Interviewer: How does a nanobody grip a helical surface where greasy side chains lie among charged and polar ones? That is the problem posed by this HPt domain-containing protein from the Bacteroidota/Chlorobiota group.

The target: MKTPYNYKFINTEYLYGVSENNDFLKKIFSLFKEQVQTLKKELPEFLNTKNYEDLAELIHKAKSSISIFGMTEQAESLKLLEKDIRNSLNPETYKDRIFDFISDCENAVSEIKILENTLS

The starting nanobody: EVQLQASGGGLVQAGGSLRLSCAASGSSFLTHSMAWYRQSPGKERELVAKSSPGGTEYADSVKGRFTISNDAAKNTVDLQMNSLKPEDTAVYYCNADIAVIIGGWLTRRDVWGQGTQVTVSS

Designer: It has to cover the greasy parts without stranding polar groups. All structures and binding outcomes here are computed, not measured. Numbering runs sequentially along each chain, with no antibody scheme, and every swap is in the binder.

Interviewer: Does L30T/R109I make the association less stable?

Designer: No, it is predicted to become more stable, making this the running best. In CDR1, threonine keeps leucine's contacts with the target's V18 and F24 but loses I28. Position 109 has no steady contact either way, so the contacts don't explain the gain.

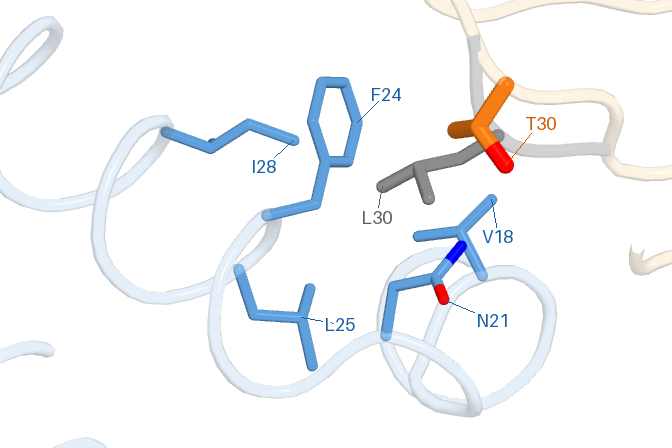
L30T near target V18, F24 and I28, with the old side chain gray, the new one orange and target residues blue. Dashes in these pictures mark polar contacts in a single prediction; the text follows the consensus of the predictions, so the two can differ.

Interviewer: Characterise the effect of T31L/W105E on binding.

Designer: Very unfavourable in the prediction, with no reliable pose. Binder T31 only grazed the target, but W105, in CDR3, lay against target Q35, L39, L58 and K61. Replacing that broad ring with a small charged group is the likelier culprit.

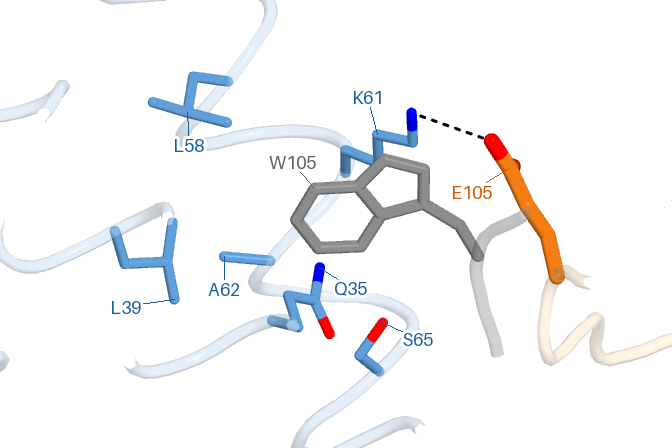
W105E with target Q35, L39, L58 and K61.

Interviewer: Does A99I/I101V weaken binding?

Designer: Yes, the models say it does. Isoleucine at 99 adds target Y14 and V18 to alanine's contact with I68, but valine at 101 nearly lets go of target L31. Binder I98 also loses a backbone hydrogen bond to target Y14, perhaps because the added bulk shifts CDR3.

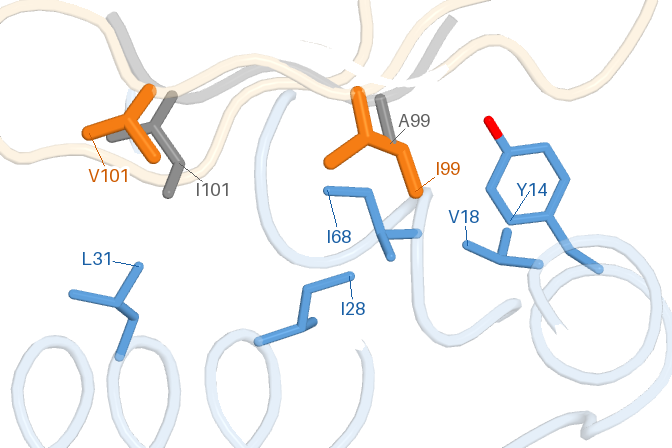
A99I and I101V with target Y14, V18, L31 and I68.

Interviewer: I'm tempted to drop P53G/L106E/T107L. Would I miss a better binder?

Designer: No, drop it; predicted binding declines and the pose changes. Binder L106 sat against target I28, I68 and F69, a greasy patch ill suited to glutamate, which makes no steady contact. Glycine at 53 loses target G17, while leucine at 107 ends up against target F24 and L31.

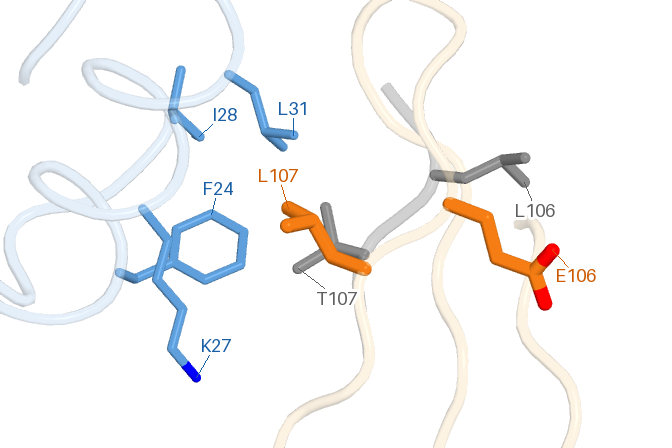
L106E and T107L near target F24 and L31, with the old binder laid onto the new pose.

Interviewer: Is T30L/G54R/T107W better, worse or the same as the running best?

Designer: Far better, as computed, and it becomes the running best. In CDR2, arginine forms a salt bridge with target E13, where glycine offered nothing. Tryptophan at 107 lies against target H60, K61 and S64, a surface threonine hardly reached. The restored leucine at 30 adds target N21, and binder W105 gains hydrogen bonds to target S65 and the K61 backbone. No single swap can claim the credit.

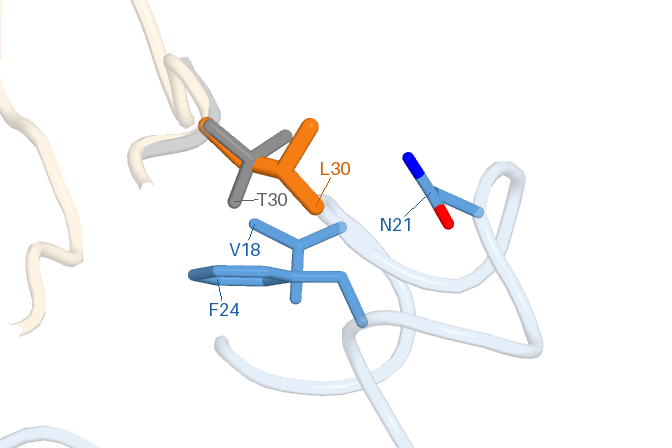
T30L with target V18, N21 and F24.

Interviewer: Which describes A99L/R108S: a stronger binder or a weaker one?

Designer: A much weaker one, by prediction. Binder R108 lay along target Y14, S67 and I68, hydrogen-bonding to S64 and S67. Short serine bonds to Y14 instead and keeps I68. Leucine at 99 touches more of the target but loses the backbone bond to Y14, and binder W105 loses both new hydrogen bonds.

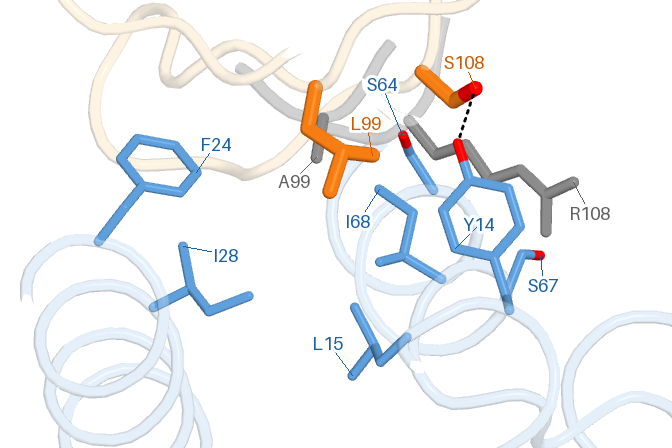
R108S and A99L with target Y14, S64, S67 and I68.

Interviewer: Does A99W/L106E destabilise the complex?

Designer: Yes, predicted stability falls sharply, and no dependable pose emerges. Tryptophan may not fit where alanine met target I68, and glutamate again puts a charge where leucine met a hydrophobic patch.

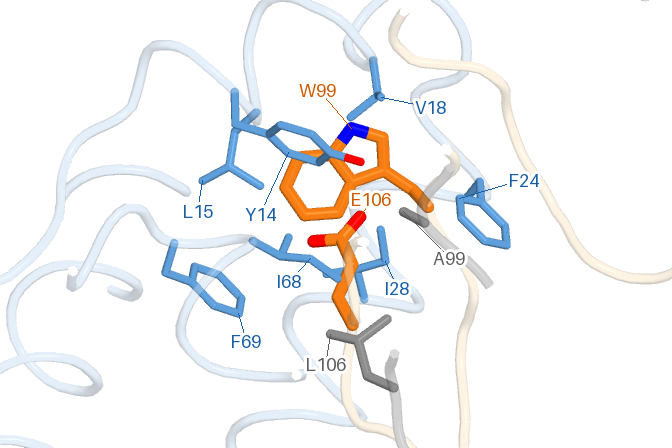
L106E and A99W near target Y14, I28, I68 and F69, with the variant laid onto the earlier design's pose.

Interviewer: How would you characterise F29M/D97I/G104Y?

Designer: Unfavourable: modelled binding suffers. Tyrosine at 104 outreaches glycine, covering target L31 and Q35 and hydrogen-bonding to E34, Q35 and T38. Methionine at 29 gains a backbone bond to target N21. But isoleucine loses aspartate's hydrogen bond to target Y14, and binder A99 loses its own. Local gains need not improve the whole interface.

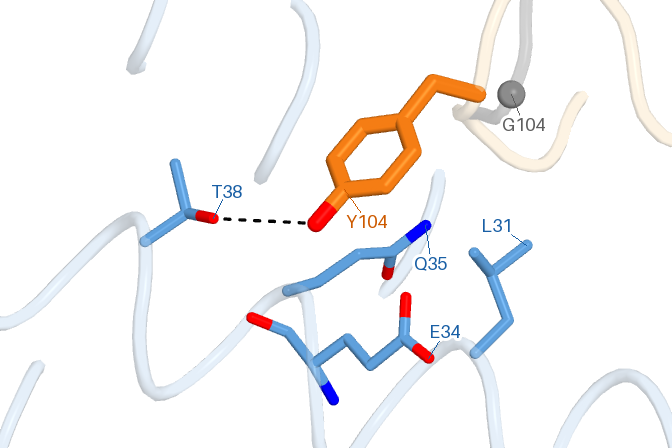
G104Y with target L31, E34, Q35 and T38.

Interviewer: Does S28R/P53R/A99Y weaken binding?

Designer: Yes, severely in the prediction, leaving no trustworthy pose. Binder S28 brushed target F24, P53 rested on target G17, and A99 met target I68. Three small residues become large, so crowding is plausible, though I can't say where.

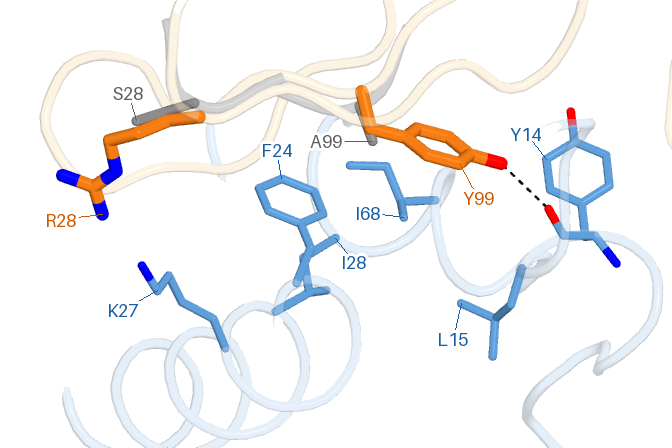
A99Y and S28R with target Y14, F24, K27 and I68.

Interviewer: Would dropping P53Q/L106I cost me a better binder?

Designer: No, expected binding declines steeply. Glutamine moves from target G17 to E13 and Y16. Isoleucine keeps target I28 and I68 and adds L31, but loses F69 and the backbone bond to Q35. Branching nearer the backbone may seat the loop differently, though the glutamine could equally be responsible.

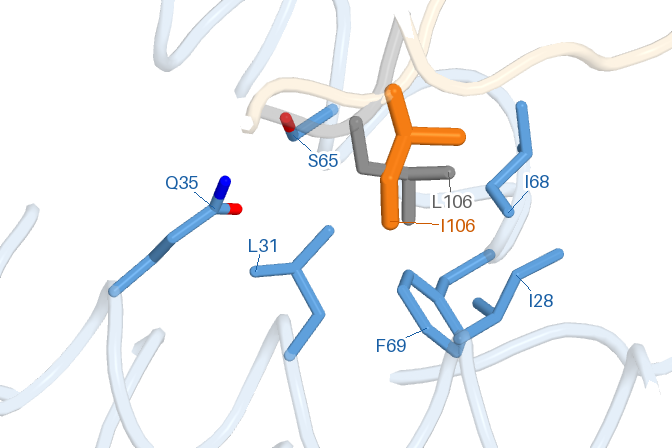
L106I with target I28, L31, Q35, I68 and F69.

Interviewer: Is S28R/W107L better, worse or the same?

Designer: Far worse, as modelled. Arginine reaches target F24 but brings its positive charge close to target K27. Leucine only skims the surface tryptophan covered, losing target H60, and binder W105 loses its hydrogen bonds. The ring at 107 may help position its neighbours.

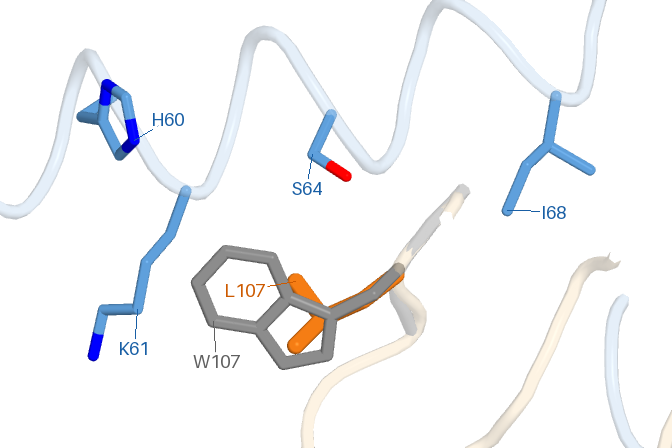
W107L with target H60, K61, S64 and I68.

Interviewer: Is F29I/D97S a stronger binder or a weaker one?

Designer: A far weaker one, computationally. Either residue at 29 makes only glancing contact, while serine loses aspartate's hold on target Y14. The salt bridge from binder R54 to target E13 also disappears, suggesting that the loops shift.

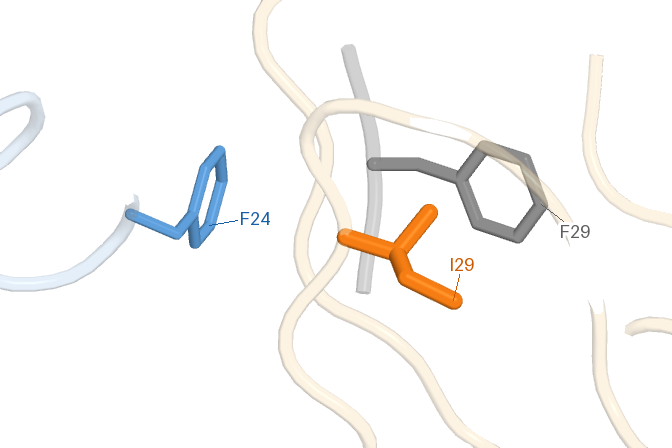
F29I beside target F24.

Interviewer: Does D97I/A99T make the association less stable?

Designer: Yes, it is predicted to be less stable. Isoleucine cannot make aspartate's hydrogen bond to target Y14. Threonine keeps target I68 but loses the backbone bond to Y14, and the salt bridge to target E13 goes too.

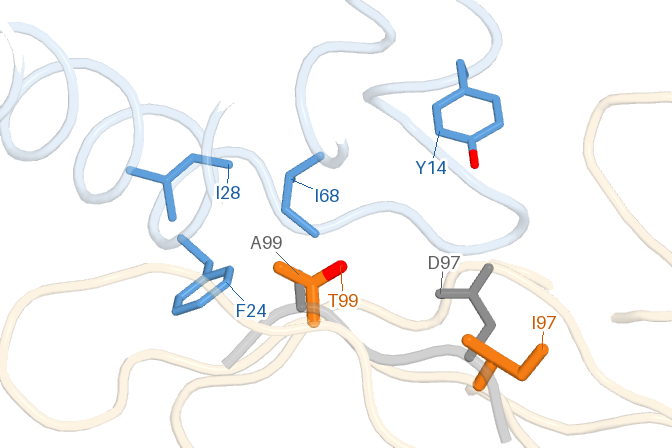
A99T and D97I with target Y14 and I68.

Interviewer: What is the effect of D97T/G104D/L106Q?

Designer: Strongly unfavourable in the models, which settle on no convincing pose. The variant removes the aspartate that bonded to target Y14, adds a charge where glycine sat near target L31, and makes the hydrophobic residue at 106 polar. Any of these could contribute.

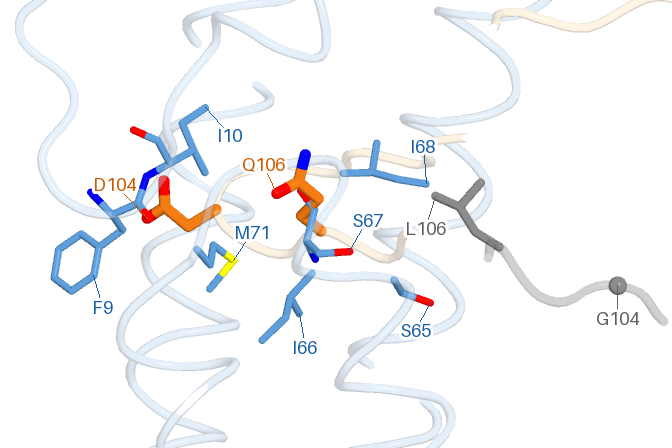
L106Q and G104D near target S65, I66 and I68, with the variant laid onto the earlier design's pose.

Interviewer: Does S28P/H32F weaken binding?

Designer: No, it strengthens predicted binding, giving a new running best. Proline rests on target F24, which serine only brushed. Histidine touched target Y14 and G17, whereas phenylalanine meets Y14, L15 and I68, greasy neighbours that should suit a nonpolar ring. Binder D97 and A99 lose their hydrogen bonds to target Y14, so those bonds appear dispensable here.

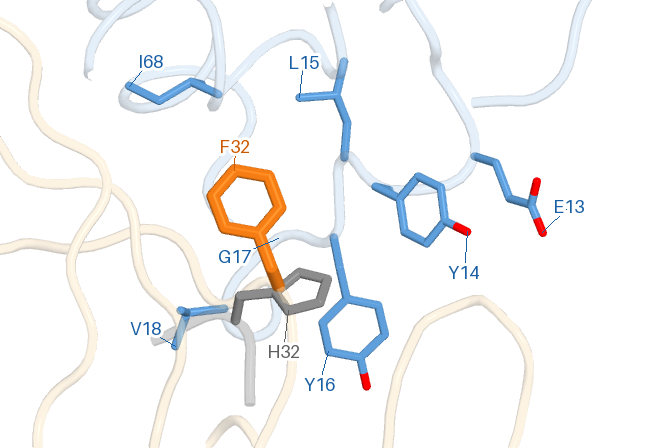
H32F with target Y14, L15, G17 and I68.

Interviewer: If I drop P28S/R54G/W107T, am I missing a better binder?

Designer: No, computed binding falls a long way with these three reversions. Serine still touches target F24, but glycine gives up target E13 and Y14, and threonine loses target H60 and K61. Binder W105 again loses its hydrogen bonds. That suggests 54 and 107 matter, without separating them.

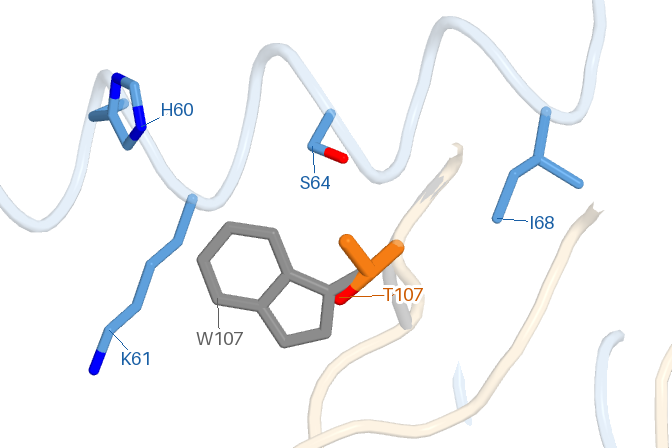
W107T with target H60, K61, S64 and I68.

Interviewer: Is L30I/L106G better, worse or the same as the running best?

Designer: Far worse, by prediction. Isoleucine keeps target F24 and trades I28 for L25. Binder L106 nestled among target I28, L31, F32, Q35, S65 and I68, while glycine retains just a backbone bond to S65. Emptying that pocket probably does most of the damage.

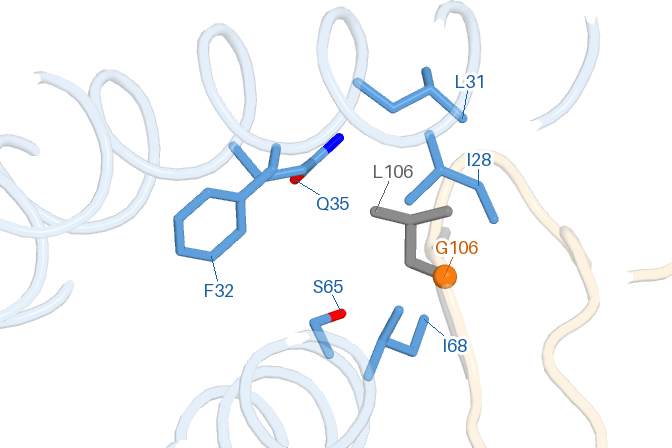
L106G with target I28, L31, F32, Q35, S65 and I68.

Interviewer: Which design comes out best overall?

Designer: The one carrying S28P/H32F/G54R/T107W/R109I, with leucine back at 30. It is predicted to bind far better than the start, with a confidently modelled interface.

Its sequence: EVQLQASGGGLVQAGGSLRLSCAASGSPFLTFSMAWYRQSPGKERELVAKSSPRGTEYADSVKGRFTISNDAAKNTVDLQMNSLKPEDTAVYYCNADIAVIIGGWLWRIDVWGQGTQVTVSS

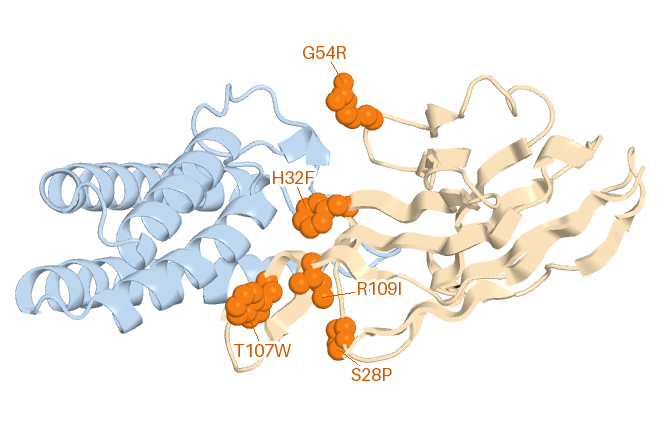
The final complex, with the target pale blue, the binder pale orange and side chains that differ from the start as orange spheres.

Interviewer: So what does this target want from a binder?

Designer: The predictions favour a hydrophobic CDR3 core: leucine at 106 in the pocket around target I28, L31 and I68, flanked by tryptophans at 105 and 107 on either side of target K61. Binder I101 covers target L31, and R108 runs along target S67 and I68. Around that core, they favour arginine at 54 opposite target E13, phenylalanine at 32 against target Y14 and L15, and nonpolar residues at 28 and 30 over target F24.

They disfavour variants that replace L106 or D97, shrink either tryptophan, enlarge A99, or put a positive charge near target K27. Since the swaps always come in groups, each of these preferences is an inference.